# Mutating a minibinder against a NUDIX hydrolase

The target is a NUDIX hydrolase from Actinomycetes, possibly a single domain of it: MVRRADGRVLCIRRRDDGTWQIPGGVLEAGEHIPAGLRREVLEETGLAVEPVRLTGVYLNVVRNVVALVFACRLASDAGEASTQTEESAEISWLTLDEIRQRSVPAFAIRVLDACADNAETAIRSHDGLNLIAAGLEGSIADAS

The starting minibinder has 83 residues: RRLSRADLFGGYFGLFAAIEIDPRERVERYERDPDISPAEWIRRFEALAAEVRNDPMFSEEVVEQIVAVIDGAIAYFERVERR

Folding the sequences together gives this model.
Amino acid sequence: MVRRADGRVLCIRRRDDGTWQIPGGVLEAGEHIPAGLRREVLEETGLAVEPVRLTGVYLNVVRNVVALVFACRLASDAGEASTQTEESAEISWLTLDEIRQRSVPAFAIRVLDACADNAETAIRSHDGLNLIAAGLEGSIADAS
Amino acid sequence: RRLSRADLFGGYFGLFAAIEIDPRERVERYERDPDISPAEWIRRFEALAAEVRNDPMFSEEVVEQIVAVIDGAIAYFERVERR
């Protein structure tokens, strides 16, 4: 398998703060997780994808939001049009260095975790900006 | 042809995506447009928890993280239902 850490990562620019992140959005009512993921990526990038591996779980402890991050492949039944997207001011293939520079730290870590060479799913907590060491596993094992 | 990375045998991607479970967004949507009852929201969140528990992709530790968020949403809608 070719290492993904050396490649570019498809990102979108957030309208609310101008920072970059991987595609995604909020699961709709009654929607199954893979369906919601496919819908968001298609809407934002035009790519038809399938999730293949859960790479990380990220809890925003301030907003009580959990984000599930998946490595994806193009859907096996995707048409040729659904296998391409054009770079723009809102959609780009960014290097890891560009992501570190243009993304909020709590969101940049999602990409670094997904590109890591191990199969473990990352589990992390954050406050919407920075990682929170005390809540990374979501447990009270450390009563301090 | 644009640099989609799909042409590299579909395998060389940073093709990653996130899906969020966001109870606060659901509360805000409910308050703007309460067409879906609190009881129905509870049922939908319970179904999502079951989906997560039954999917072998999710380890027990991951399930615990996701379900904790879902339970927060259920608790909110249980309070609304009591009103």

The binder threads a strand between target segments, pairing backbones with Arg8, Leu10 and Pro23 to Leu27 on one side and Val66 to Cys72 on the other. Its helices lie against the target's Glu28 to Ile33 and a hydrophobic surface around Leu54 and Ile123. All structures and binding outcomes here come from computation, and none has been measured. Each trial mutates the best design so far, called the parent.

## Trial 1: Leu15Asp and Ile19Leu

In the Leu15Asp, Ile19Leu variant, predicted binding is weaker than in the parent. Both strand positions keep their backbone hydrogen bonds, but Asp15 loses leucine's packing against target Val49, Cys72 and Arg73. Leu19 stays in a hydrophobic pocket, trading side-chain contact with target Leu68 for Ile33. A charge in greasy surroundings is the likelier cost, though neither mutation is tested alone.

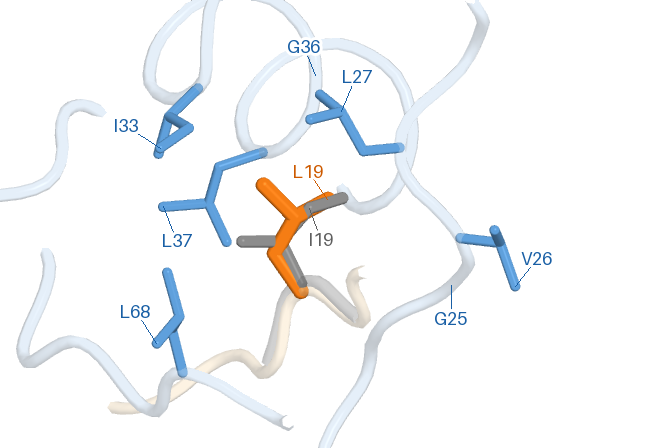
Ile19Leu near target Leu27, Ile33 and Leu68, with the old side chain gray, the new one orange and target residues blue. Each close-up shows one of several predicted models, with close polar atoms joined by dashes; the text follows the consensus of the predictions, so the two can differ.

## Trial 2: Phe16His and Arg24Phe

Versus the parent, Phe16His with Arg24Phe is predicted to bind about equally well. On the strand, histidine preserves the ring's contacts with target Val9, Ile22, Ala71 and Ala114, missing only Cys115. In the second helix, Phe24 removes a positive charge near target Arg63 but hardly reaches that residue. Small gains and losses may cancel.

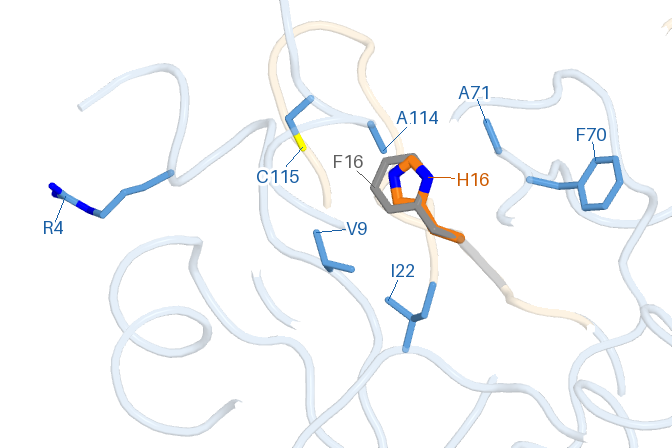
Phe16His among target Val9, Ile22, Ala71, Ala114 and Cys115.

## Trial 3: Phe13Ala and Ala18Arg

Phe13Ala with Ala18Arg comes out as probably indistinguishable from the parent in the model. Strand position 13 only grazes the target either way. Arg18 adds hydrogen bonds to target Gln21 and the backbone of Ile22 and Gly24, but approaches target Arg110, whose like charge may offset the gain.

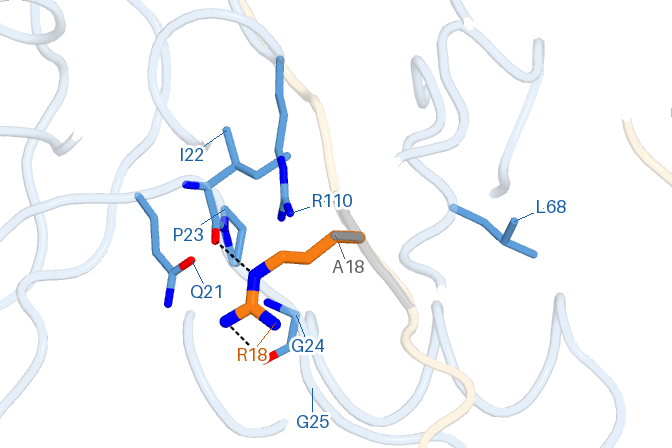
Ala18Arg with target Gln21, Ile22, Gly24 and Arg110.

## Trial 4: Ser4Arg and Leu15Ile

As a variant of the parent, Ser4Arg with Leu15Ile is predicted to be a similarly effective binder. Loop residue Ser4 brushes target Thr83 and Gln84, and its replacement finds no lasting partner. Ile15 keeps target Val49 and Cys72 while exchanging Arg73 for Leu74 and Trp93, suggesting that this pocket accepts different hydrophobic shapes.

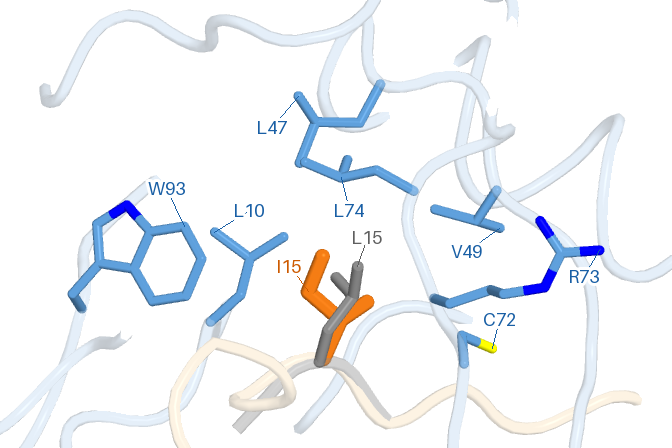
Leu15Ile beside target Val49, Cys72, Leu74 and Trp93.

## Trial 5: Arg5Gln and Tyr12Arg

With Arg5Gln and Tyr12Arg, modelled binding is about as strong as the parent's. In the first helix, Gln5 rests against target Leu74, where arginine had no consistent contact. Loop residue 12 goes from a glancing touch to a backbone hydrogen bond with target Arg8. Meanwhile, binder Leu15 loses target Arg73 and binder Arg29 loses its salt bridge to target Glu28.

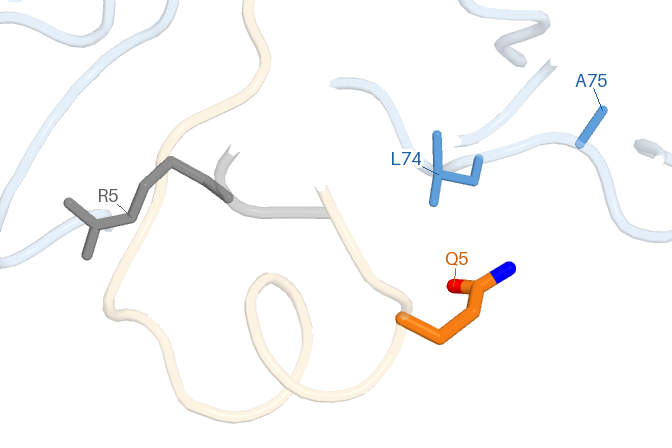
Arg5Gln near target Leu74 and Ala75, with the old binder overlaid on the new pose.

## Trial 6: Ala17Leu and Ala18Val

Against the parent, Ala17Leu with Ala18Val is predicted to bind far worse. Both strand residues keep their backbone pairing. Leu17 leaves target Leu37 for Pro23, Val41, Val49 and Cys72, while Val18 adds Ile22, Gly24, Ala67 and Val69. These extra contacts may reflect crowding. Position 18 accommodated arginine earlier, which casts suspicion on Leu17, although valine's branching close to the backbone could also hurt.

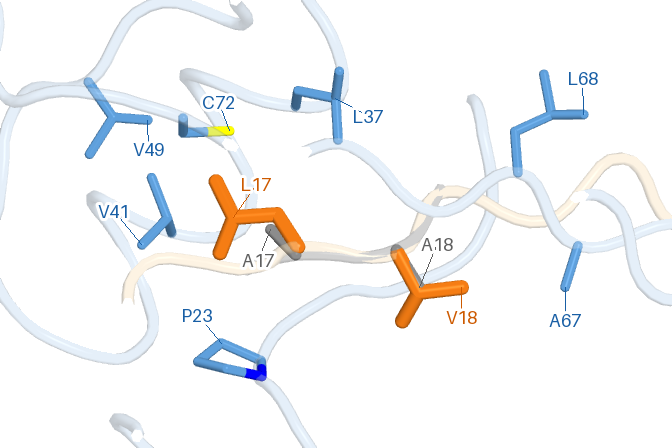
Ala17Leu and Ala18Val among target Pro23, Leu37, Val41, Ala67 and Cys72.

## Trial 7: Ala17Arg and Glu61Leu

Ala17Arg with Glu61Leu is flagged as probably much looser than the parent. Arg17 forms salt bridges with target Glu40 and Glu44, but binder Leu15 loses packing with target Cys72 and Arg73, and binder Ile19 loses target Leu37. Position 61, in the fourth helix, touches target Ile123 either way. Together with the previous trial, this suggests that position 17 has little room, even for a well-paired charge.

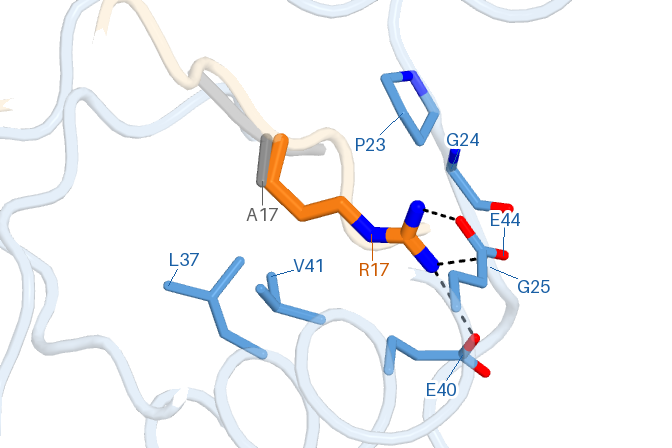
Ala17Arg with target Leu37, Glu40, Val41 and Glu44.

## Trial 8: Arg26His and Arg44Phe

The variant carrying Arg26His and Arg44Phe is a stronger predicted binder than the parent. In the second helix, His26 retains the hydrogen bond to target Leu27's backbone while giving up Glu28. In the third, Arg44 touched only target Ala29, whereas Phe44 covers Leu27, Glu28 and Ala29. A flat ring plausibly shields this loop better than a flexible, charged chain, though either mutation could contribute. Both carry forward into the new parent.

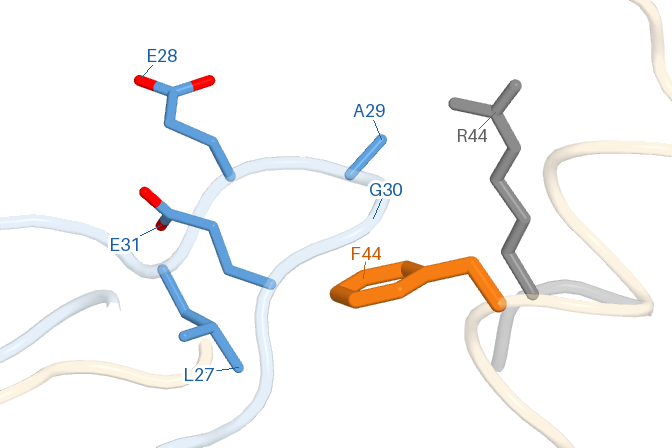
Arg44Phe beside target Leu27, Glu28 and Ala29.

## Trial 9: Arg5Asn and Glu51Leu

In the Arg5Asn, Glu51Leu variant, the modelled interaction is weaker than in the new parent. Asn5 keeps the contacts with target Leu74 and Thr83 that arginine makes in this parent, and adds a hydrogen bond to Thr83. In the third helix, Glu51 hydrogen-bonded to target His32 and the backbone of Ile33. Leucine can do neither and only skims His32, which probably explains the decline.

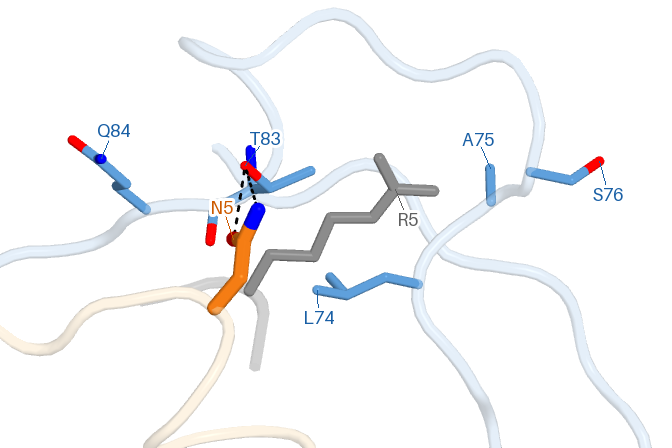
Arg5Asn near target Leu74 and Thr83.

## Trial 10: Leu3Ile and Ile66Ala

Versus the parent, Leu3Ile with Ile66Ala is expected to bind about as well. Loop residue 3 largely withdraws from target Trp93, and shortening residue 66 in the fourth helix removes its contact with target Leu68. Binder Phe58 gains target Ile33, so either neighbouring packing compensates or the lost contacts matter little.

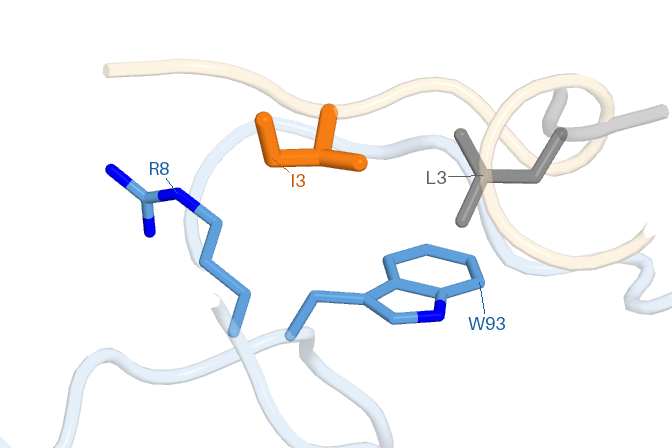
Leu3Ile near target Arg8 and Trp93, with the old binder overlaid on the new pose.

## Trial 11: Phe13Leu and Glu20Asn

The prediction for Phe13Leu with Glu20Asn is probably no different from the parent's. Leu13 moves from target Arg8 and Trp93 to Val2, Arg3 and Arg4. Further along the strand, Asn20 loses target Val26 but keeps Val65, Ala67 and the backbone hydrogen bonds to Gly25 and Leu27. The negative charge here appears dispensable.

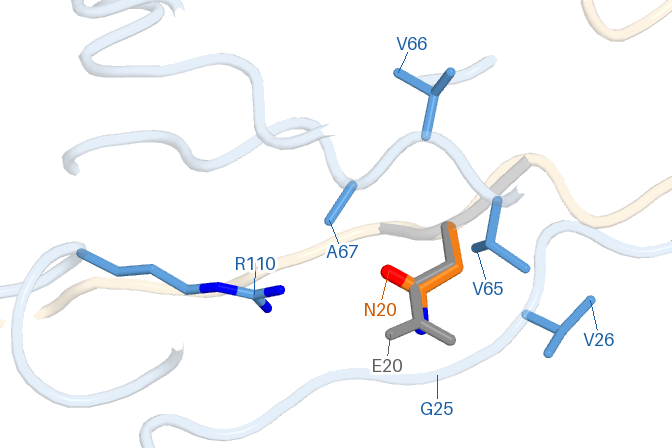
Glu20Asn among target Gly25, Val26, Val65 and Ala67.

## Trial 12: Ile21Met and Phe58Leu

As a variant of the parent, Ile21Met with Phe58Leu is a far weaker predicted binder. At the strand's end, Met21 keeps its backbone bond to target Val66 and reaches Ile33 and Leu68. Loop residue Leu58 retains target Leu54 but loses the ring's contact with Leu68. The pose shifts, and binder Leu3, Arg5 and Leu8 lose contacts too. Repacking around target Leu68 may unseat the binder, but the responsible mutation is unresolved.

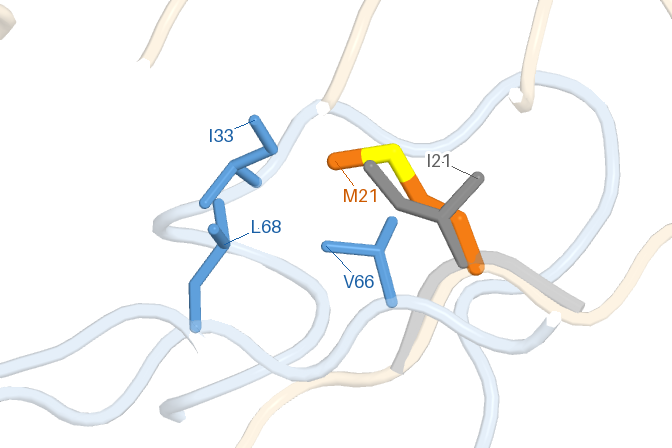
Ile21Met with target Ile33, Val66 and Leu68.

## Trial 13: Tyr12Arg and Gly14Gln

With Tyr12Arg and Gly14Gln, predicted binding is roughly as strong as in the parent. Arg12 again makes a backbone bond to target Arg8, and Gln14 preserves glycine's strand pairing with target Arg8 and Leu10. Binder Leu15 trades target Val49 and Arg73 for Trp93. Position 14 seems to work mainly through its backbone, with room for a side chain.

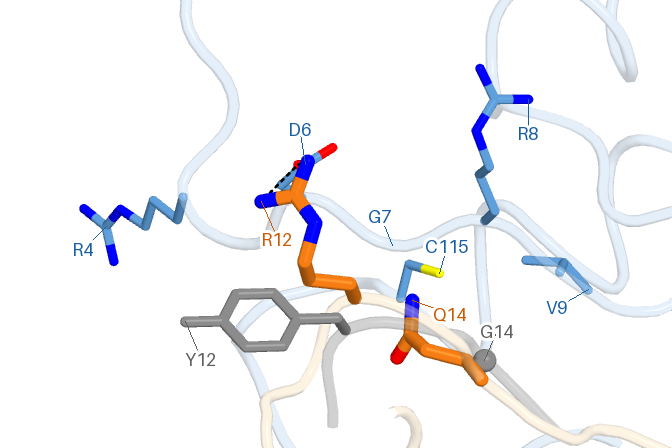
Gly14Gln and Tyr12Arg near target Arg4, Gly7, Arg8 and Val9.

## Trial 14: Gly14Asn and Leu15Tyr

Compared with the parent, Gly14Asn with Leu15Tyr binds about equally well in the model. Asn14 keeps the strand pairing and adds a hydrogen bond to target Arg4's backbone. Tyr15 holds target Leu10 and Cys72, swapping Val49 and Arg73 for Leu47 and Leu74. Like isoleucine, and unlike aspartate, its ring offers a broad nonpolar surface.

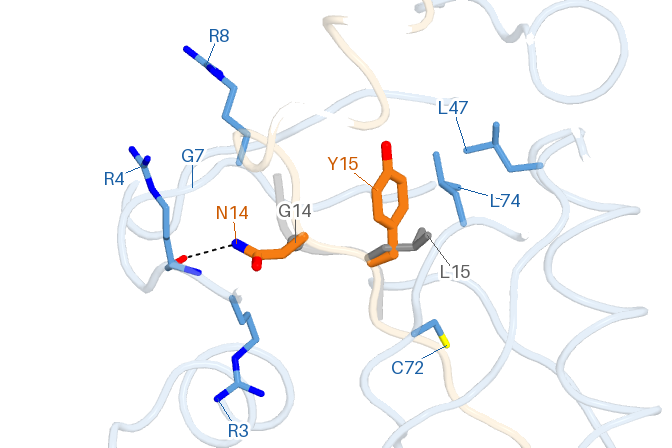
Leu15Tyr and Gly14Asn with target Arg4, Arg8, Leu47, Cys72 and Leu74.

## Trial 15: Arg1His and Phe13Asp

Arg1His with Phe13Asp registers as probably on a par with the parent in predicted binding. The binder's first residue loses its backbone bond to target Glu87. Asp13 leaves target Arg8 and Trp93 for Val2, and binder Gly14 loses its bond to target Arg8. The contacts do not explain why these losses are tolerated, but position 13 has now accepted alanine, leucine and aspartate.

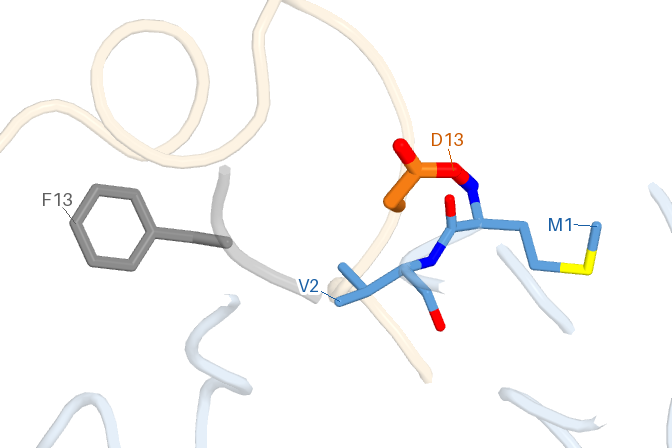
Phe13Asp near target Met1 and Val2, with the old binder overlaid on the new pose.

## Trial 16: Val62Ala and Gln65Val

The variant with Val62Ala and Gln65Val is predicted to be a stronger binder than the parent. Both lie in the fourth helix. Ala62 mostly relinquishes target Val57 and Ile123, while Val65 settles against target Leu59, where glutamine made only passing contacts nearby. Binder Ile66 gains target Val57, and binder Ile21 regains packing with target Val66. A smaller residue beside a new hydrophobic one may let the helix seat better, though their effects are not separated. Both are kept.

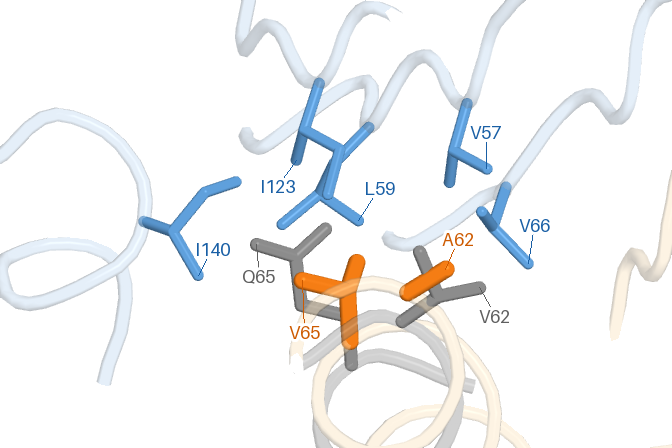
Gln65Val and Val62Ala near target Val57, Leu59, Val66 and Ile123.

## What this target wants

The best design combines Arg26His, Arg44Phe, Val62Ala and Gln65Val, and is predicted to bind better than the start: RRLSRADLFGGYFGLFAAIEIDPREHVERYERDPDISPAEWIRFFEALAAEVRNDPMFSEEAVEVIVAVIDGAIAYFERVERR

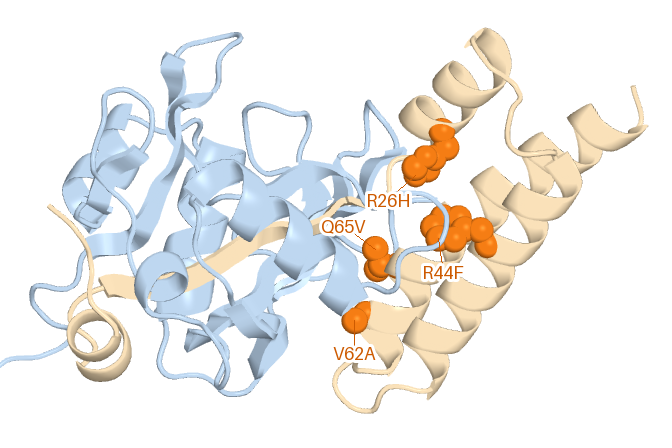
The final complex, with the target pale blue, the binder pale orange and side chains that differ from the start as orange spheres.

The predictions favor a binder strand, residues 14 to 21, that pairs with the target's backbone and fits its side chains to the available space. That means a hydrophobic or aromatic residue at 15, a ring at 16, alanine at 17 and, on present evidence, isoleucine at 19 and 21. Binder positions 12 to 14, 20 and the N-terminus look more forgiving.

Beyond the strand, they favor binder His26 with Phe44 at the target's Leu27 to Gly30 loop, and a hydrogen-bonding Glu51 at target His32 and Ile33. On the hydrophobic surface, they favor binder Phe58 against target Leu54 and Leu68, and small Ala62 paired with nonpolar Val65 near target Val57 and Leu59.

Because mutations came in pairs, these assignments remain inferences. The predictions argue against bulk at binder position 17, aspartate at 15, a nonpolar residue at 51, and combining Ile21Met with Phe58Leu. Extra contacts, even salt bridges, are a poor guide when the side chain making them may not fit.